The target, a DUF695 domain-containing protein from Planctomycetaceae: MSADQEGRWTIAAGEEDGHPLLFRIRQGLPDGVLKMQYPKLISVYWPYEGDLQDEDNDVNDQHTAFEETVAPLDSRDLSFLMLVITGGGRKEWHYYTQDESKWVDSLNELLADSPDYPLEIEVAPDPEWNLYEDVMQGITGLD

The starting binder, a 113-residue nanobody: QVQLQESGGGLVQAGGSLRLSCAASGNNLKYFSFGWYRQAPGKEREFVAAISGRGRTNYADSVKGRFTISRDNAKNTVYLQMNSLKPEDTAVYYCASISNGYWGQGTQVTVSS

The predicted pose of the binder on its target:
């Protein structure tokens, strides 16, 4: 785990279309880092079947192995993992990056000796960090 | 930097077949969707077919049953097999990936009646 990943995280429960969701959201960025420097949203999706709480379902262990393997993607020189959403039959990791091409190269290198994880990845411009801010508003707006 | 290169277009008579290829370079795009789009003269670009990183396919209604999208991750390449071609399929065909952030230059398909 890089020093940049050791930021404060909040865990919150939510719902989408009747499906319970668990949110892990990173509180802020390291000093001197500006959101506008990381204008590309990369969303990593991992669909799964069954209940993650079922002792016979090892998908949660596979998610943990993936997270440990790709921890170096979270770095000031590349991207920050800001939001992780679990539920509704999939797990999602959302990064903000400076350069999606470098991010993809880094991911492929990190996973070179890993099993073929069932990932699907999307990239979108999000210079205002709307996805992150919308989730943060939803969690804090319960005040 | 990701680059996409289409090939395999050409002139074919109605009822014929063509196979288009889209070769990606710069990054291996194993986990990304690819899409085929087409644009006829004077018309807007329209969706044709897509294949996800996991291999799930989706087609426009106008091509279902005639076109088949497939991918070969070892070659970093996506294919569009086009059968039972109609004059209405005449267009420049474009490949796209990384959430339509990268596009090829296009390949012309012309179907004569």
């Amino acid at each position: 785990m890089s020093a940049d990943q050791e930021g404060r995280w909040t865990i919150a429960a939510g719902e989408e279309d009747g499906h319970p969701l668990l949110f892990r959201i990173r509180q802020g960025l390291p000093d001197g880092v500006l959101k506008m420097q990381y204008p590309k949203l990369i969303s990593v999706y991992w669909p799964y079947e069954g209940d993650l709480q079922d002792e016979d379902n090892d998908v949660n262990d596979q998610h943990t192995a993936f997270e440990e393997t790709v921890a170096p993607l979270d770095s000031r020189d590349l991207s920050f993992l800001m939001l992780v959403i679990t539920g509704g039959g999939r797990k999602e990791w959302h990064y903000y990056t400076q350069d999606e091409s470098k991010w993809v190269d880094s991911l492929n290198e990190l996973l070179a000796d890993s099993p073929d994880y069932p990932l699907e990845i999307e990239v979108a411009p999000d210079p205002e960090w709307n996805l992150y801010e919308d989730v943060m508003q939803g969690i804090t707006g319960l005040d | 930097q990701v680059q996409l290169q289409e090939s395999g277009g050409g002139l074919v008579q109605a009822g014929g077949s063509l196979r288009l290829s889209c070769a990606a370079s710069g990054n291996n795009l194993k986990y990304f969707s690819f899409g085929w789009y087409r644009q006829a003269p004077g018309k807007e670009r329209e969706f044709v077919a897509a294949i996800s990183g996991r291999g799930r396919t989706n087609y426009a209604d106008s091509v279902k049953g005639r076109f088949t999208i497939s991918r070969d991750n070892a070659k970093n390449t996506v294919y569009l097999q086009m059968n039972s071609l109609k004059p209405e399929d005449t267009a420049v065909y474009y490949c796209a990936s990384i959430s339509n952030g990268y596009w090829g230059q296009g390949t012309q398909v012309t179907v004569s009646s």

The site combined a target helix, from Glu100 to Leu111, with a loop from Pro115 to Leu119 and the strand residues Pro47 and Glu120 to Val123. The nanobody's CDR1 spanned helix, loop and strand, while CDR2 sat near Pro47 and Glu120. Numbering is sequential along each chain, with no antibody scheme applied.

All structures, and all verdicts on whether binding rose, fell or held, were computed rather than measured.

## Mutant 1: positions 32 and 54

Changing phenylalanine 32 to leucine and arginine 54 to isoleucine gave a mutant far inferior to the start by the score. Phe32 in CDR1 had rested on the target's Val104, Ile121 and Val123, and Arg54 in CDR2 on Pro47, Pro118 and Glu120. The mutant could not be placed reliably. Both replacements were smaller and may have left gaps.

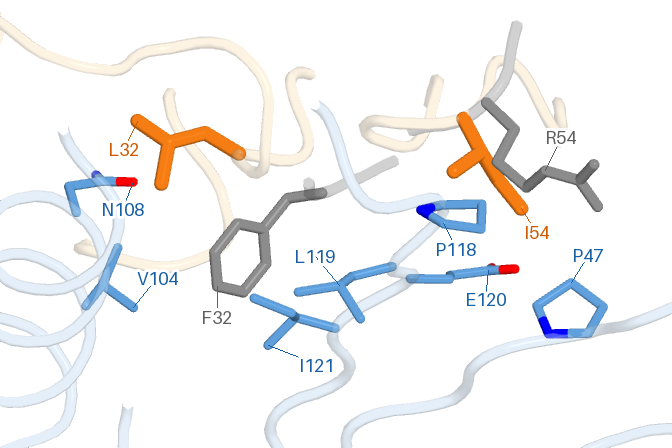
Arginine 54 to isoleucine and phenylalanine 32 to leucine, with old side chains gray, new ones orange and target residues, including Pro47, Val104 and Ile121, blue. Only one of the repeated predictions is pictured each time, with dashes for its possible hydrogen bonds; the text counts only contacts that most of the models share.

## Mutant 2: positions 27, 30, 98 and 99

Asparagine 27 to glutamine, lysine 30 to histidine, isoleucine 98 to valine and serine 99 to methionine together proved far inferior. Asn27 had hydrogen-bonded to the target's Ser101 and Asp105, and Lys30 had formed a salt bridge with Asp116, which a mostly neutral histidine would struggle to keep. The two CDR3 residues had contributed little contact. No dependable complex emerged to separate these effects.

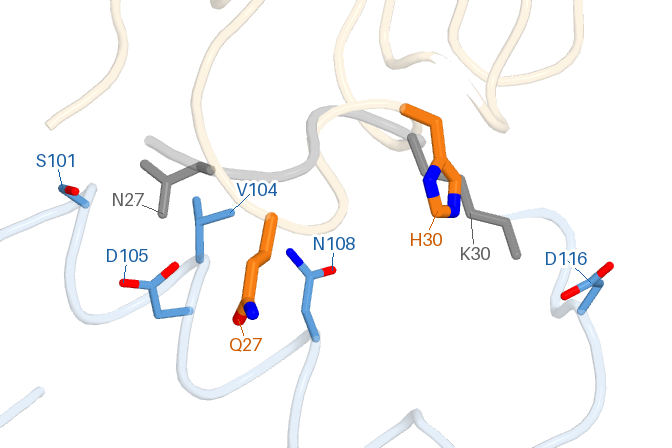
Asparagine 27 to glutamine and lysine 30 to histidine, overlaid on the earlier pose near target Ser101, Asp105 and Asp116.

## Mutant 3: positions 53 and 54

With glycine 53 to proline and arginine 54 to leucine, the design was superior by the score. Pro53 settled against the target's Glu120, which glycine had only grazed, and Leu54 kept arginine's contacts with Pro47, Pro118 and Glu120. The binder's Ser52 lost its hydrogen bond to Glu120. Proline may have stiffened CDR2 while leucine suited the nonpolar target rings. This became the current lead.

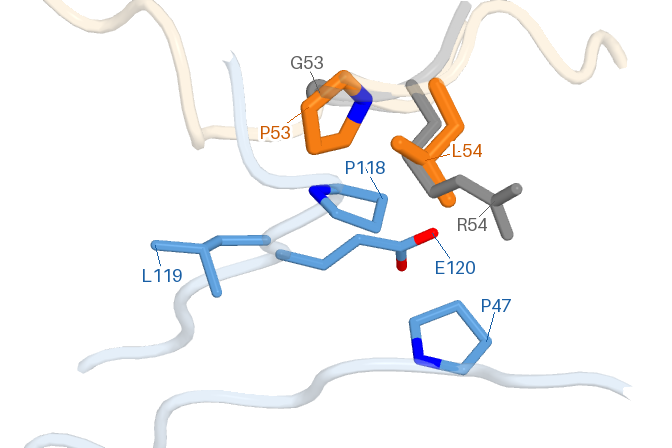
Arginine 54 to leucine and glycine 53 to proline beside target Pro47, Pro118 and Glu120.

## Mutant 4: position 100

Asparagine 100 to threonine was far inferior to the current lead. This CDR3 residue still touched the target's Val123 but no longer hydrogen-bonded to its Glu100. In CDR1, Asn28 lost its backbone bond to target Asn108, and Tyr31 its contact with Leu111. Those distant losses suggested that the branched side chain had shifted the binder's seating.

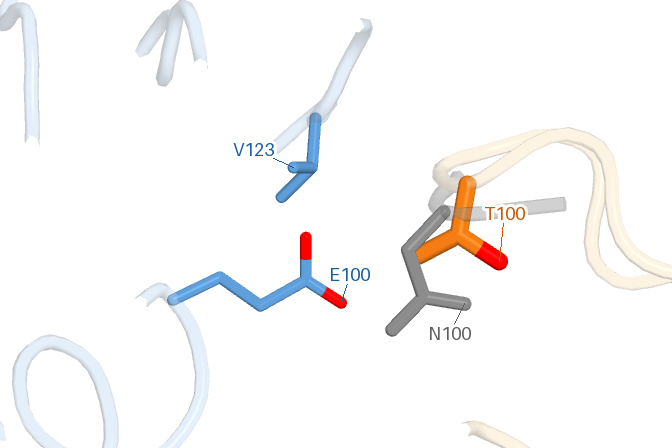
Asparagine 100 to threonine near the target's Glu100 and Val123.

## Mutant 5: positions 31 and 54

Pairing tyrosine 31 to serine with leucine 54 to valine produced a far inferior score. Tyr31 had lain against the target's Leu107, Leu111, Leu119 and Ile121, sharing a backbone hydrogen bond with the last. Serine offered little to cover that hydrophobic patch, and valine had less reach toward Pro47 and Pro118. Either could explain why no convincing pose was found.

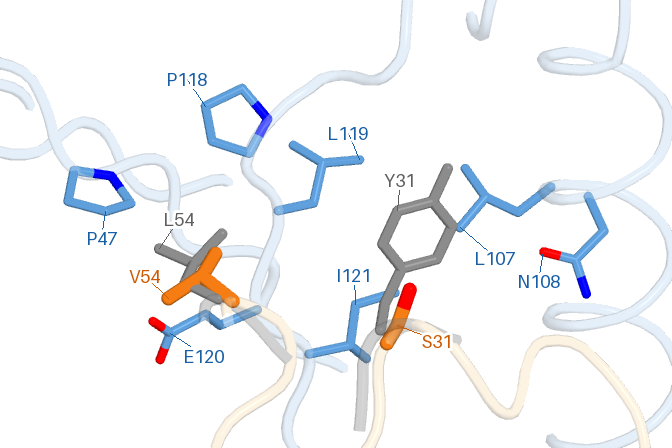
Tyrosine 31 to serine and leucine 54 to valine, overlaid on the earlier pose near target Pro47, Leu107 and Ile121.

## Mutant 6: positions 27, 53, 54 and 99

This mutant combined asparagine 27 to histidine, proline 53 to tyrosine, leucine 54 to tryptophan and serine 99 to lysine. By the score it was far inferior, and its placement was uncertain. Two large rings may have crowded CDR2. Also at stake were Asn27's bonds to the target helix and those Ser99 made in the current lead to the backbone of target Ile121 and Val123.

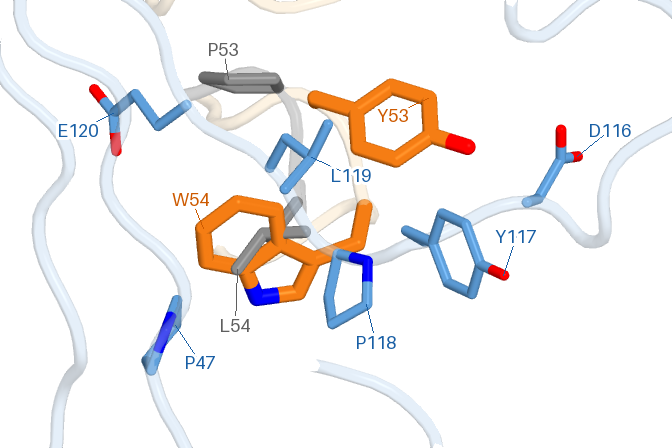
Leucine 54 to tryptophan and proline 53 to tyrosine near target Pro47, Pro118 and Glu120.

## Mutant 7: positions 28, 56, 99 and 102

Asparagine 28 to glutamate, arginine 56 to tyrosine, serine 99 to methionine and tyrosine 102 to arginine left the design far inferior. Arg56 and Tyr102 had hardly engaged the target, whereas Asn28 had bonded to its Asn108 and Ser99 to its strand. Added charge or bulk at those two positions may have interfered, but without a trustworthy pose the cause stayed open.

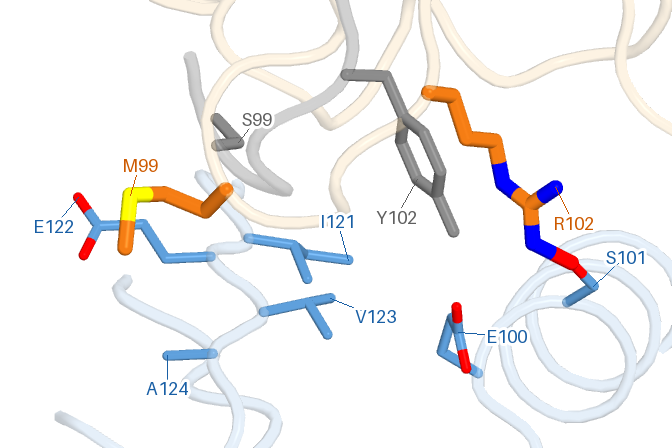
Serine 99 to methionine and tyrosine 102 to arginine near target Glu100, Ile121 and Val123.

## Mutant 8: positions 31 and 102

The score for tyrosine 31 to proline with tyrosine 102 to phenylalanine was far inferior, and no binding mode stood out. Proline removed the aromatic ring from the target's hydrophobic patch and, lacking an amide hydrogen, could also have upset the backbone pairing with Ile121. The other edit merely took a hydroxyl from a residue that skimmed target Glu100, making it the less likely cause.

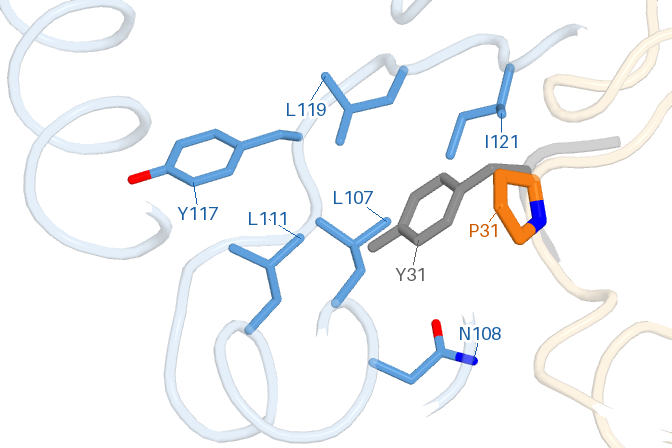
Tyrosine 31 to proline, overlaid on the earlier pose near target Leu107, Leu111, Leu119 and Ile121.

## Mutant 9: position 31

On its own, tyrosine 31 to aspartate was far inferior by the score. A short, charged side chain replaced the ring that had covered three target leucines and Ile121, and the binder no longer docked convincingly. Losing that nonpolar cover probably hurt, as it may have with serine and proline.

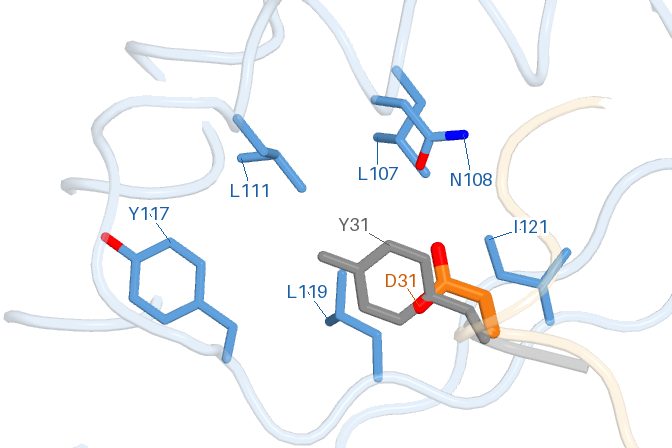
Tyrosine 31 to aspartate, overlaid on the earlier pose near target Leu107, Leu111, Leu119 and Ile121.

## Mutant 10: position 101

Glycine 101 to leucine made a far superior design by the score. Glycine had held no lasting contact, but leucine pressed against the target's Val123, as did the binder's Ile98. Ser99 traded its earlier backbone interactions for a new hydrogen bond to the Val123 backbone.

Asn100 lost its bond to target Glu100, so that bond was apparently dispensable here and may not explain mutant 4 by itself. Enclosing Val123 in nonpolar side chains probably outweighed the losses. The edit was carried forward.

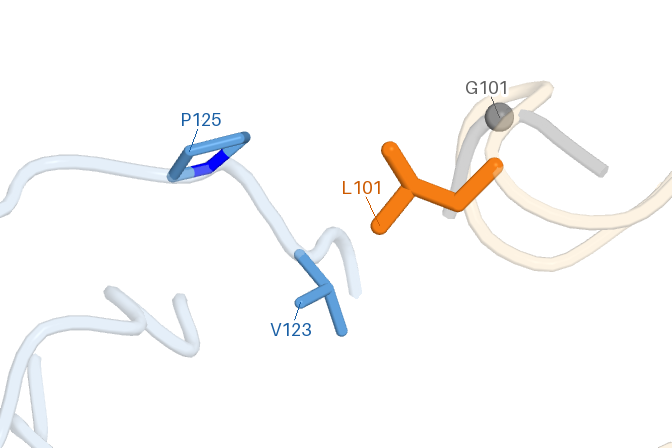
Glycine 101 to leucine beside target Val123 and Pro125.

## Mutant 11: positions 26, 27, 28 and 52

Glycine 26 to histidine, asparagine 27 to serine, asparagine 28 to threonine and serine 52 to arginine were jointly superior to the current lead. His26 lay against the target's Val104 and Asn108 and hydrogen-bonded to Asp105. Ser27 gave up asparagine's bonds to Ser101 and Asp105, joining Thr28 in bonding to Asn108 through both backbone and side chain. Thr28 also touched Leu107 and Leu111, while Arg52 formed a salt bridge with Glu120.

Elsewhere, the binder's Val2 reached target Val104, its Tyr102 met Glu100, and its Tyr31 left Leu107 but gained a bond to the Tyr117 backbone. No edit could be credited alone, and all four entered the current lead.

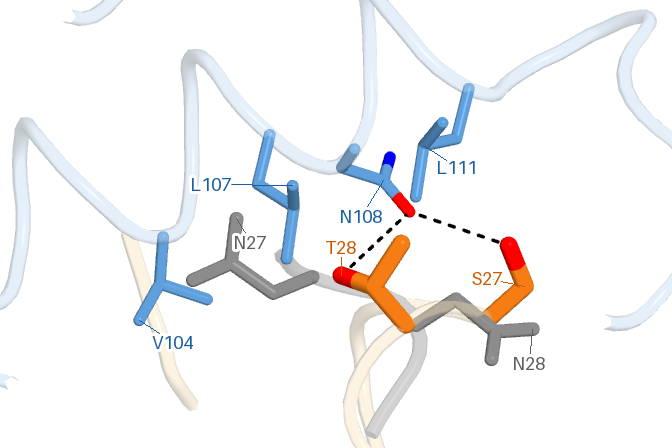
Asparagine 28 to threonine and asparagine 27 to serine near target Leu107, Asn108 and Leu111, with the old binder overlaid on the new pose.

## Mutant 12: positions 54 and 102

The score rated leucine 54 to phenylalanine plus tyrosine 102 to tryptophan as inferior. Phe54 added the target's Leu119 and Glu120 to the two prolines that leucine had touched. Trp102, however, lost tyrosine's hydrogen bond and packing with target Glu100 and only brushed Ser101. That loss may have outweighed the broader CDR2 contact.

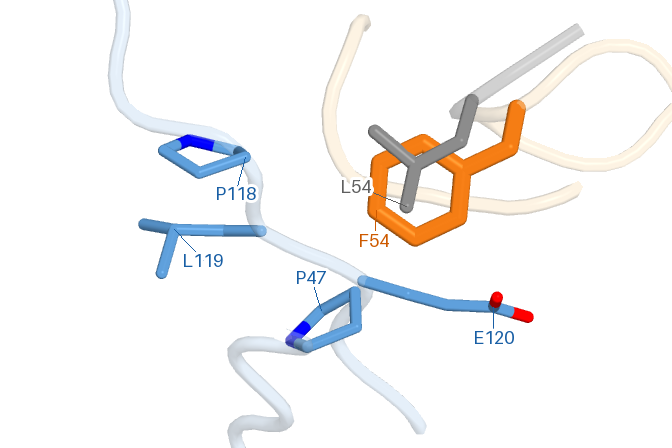
Leucine 54 to phenylalanine beside target Pro47, Pro118, Leu119 and Glu120.

## Mutant 13: position 28

Threonine 28 to valine was about level by the score. Similar in shape, valine kept the contacts with the target's Leu107, Asn108 and Leu111 and the backbone bond to Asn108, but lost the hydroxyl's bond. The binder's Arg52 gained packing against Glu120, while His26 slipped off Val104. Shape seemed to matter more than the hydroxyl. The current lead kept threonine.

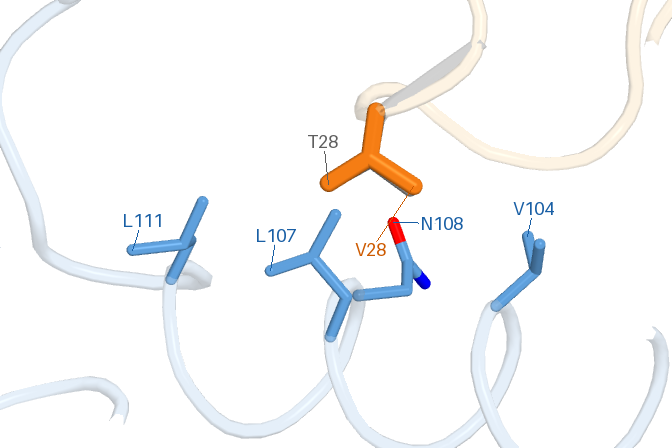
Threonine 28 to valine beside target Leu107, Asn108 and Leu111.

## Mutant 14: position 31

Tyrosine 31 to alanine scored as far inferior and yielded no credible complex. Tyrosine had been packing against the target's Leu119 and Ile121 and bonding to the Tyr117 backbone. Alanine introduced no charge and could in principle still pair with the Ile121 backbone, pointing to the missing side chain as the problem.

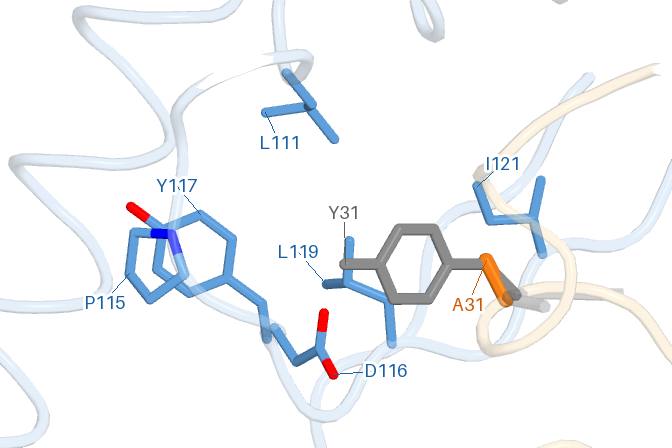
Tyrosine 31 to alanine, overlaid on the earlier pose near target Tyr117, Leu119 and Ile121.

## Mutant 15: positions 28, 30, 31 and 102

Together, threonine 28 to aspartate, lysine 30 to leucine, tyrosine 31 to valine and tyrosine 102 to histidine were far inferior by the score. The edits put a charge where threonine had met the target's leucines, removed the salt bridge to Asp116, shrank the side chain over Leu119 and Ile121, and replaced Glu100's partner. Any could have contributed to the lack of a settled pose.

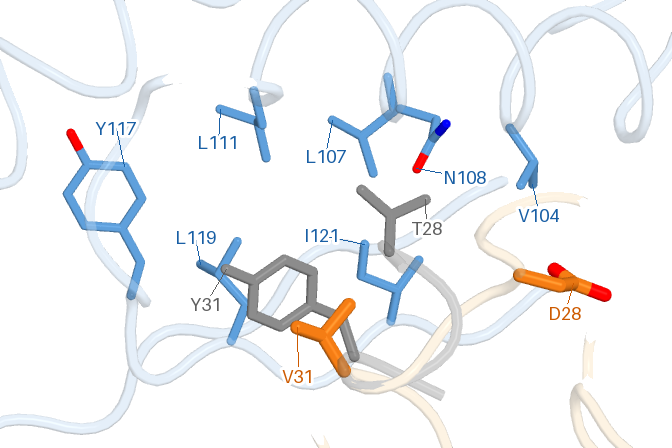
Tyrosine 31 to valine and threonine 28 to aspartate, overlaid on the earlier pose near target Asn108, Leu111 and Ile121.

## What the target wants

The best design was mutant 11, which also carried the edits of mutants 3 and 10. It was far superior to the start by the score, with a confidently predicted interface.

Its sequence: QVQLQESGGGLVQAGGSLRLSCAASHSTLKYFSFGWYRQAPGKEREFVAAIRPLGRTNYADSVKGRFTISRDNAKNTVYLQMNSLKPEDTAVYYCASISNLYWGQGTQVTVSS

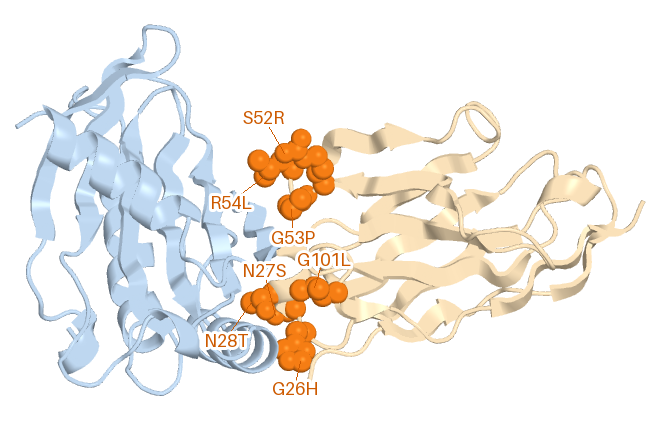
The whole final complex, with the target pale blue, the binder pale orange and side chains changed from the start as orange spheres.

The clearest evidence came from binder positions 31 and 101. The predictions favored keeping Tyr31 over the target's Leu119 and Ile121, and placing leucine at 101 against Val123. Position 28 took a compact, branched residue, either threonine or valine, beside Leu107 and Leu111.

Other preferences rested on grouped edits. The predictions favored His26 and Ser27 along the target helix, Phe32 over Val104 and Ile121, Pro53 beside Glu120 and Leu54 against Pro47 and Pro118. The target's acidic groups were met by Lys30 at Asp116, Arg52 at Glu120 and Tyr102 at Glu100, while a small Ser99 bonded to the strand.

Above all, the predictions argued against small or acidic replacements for Tyr31. They also disfavored threonine at 100 and, less conclusively, long side chains at 99, acidic ones at 28 and large rings at 53 and 54.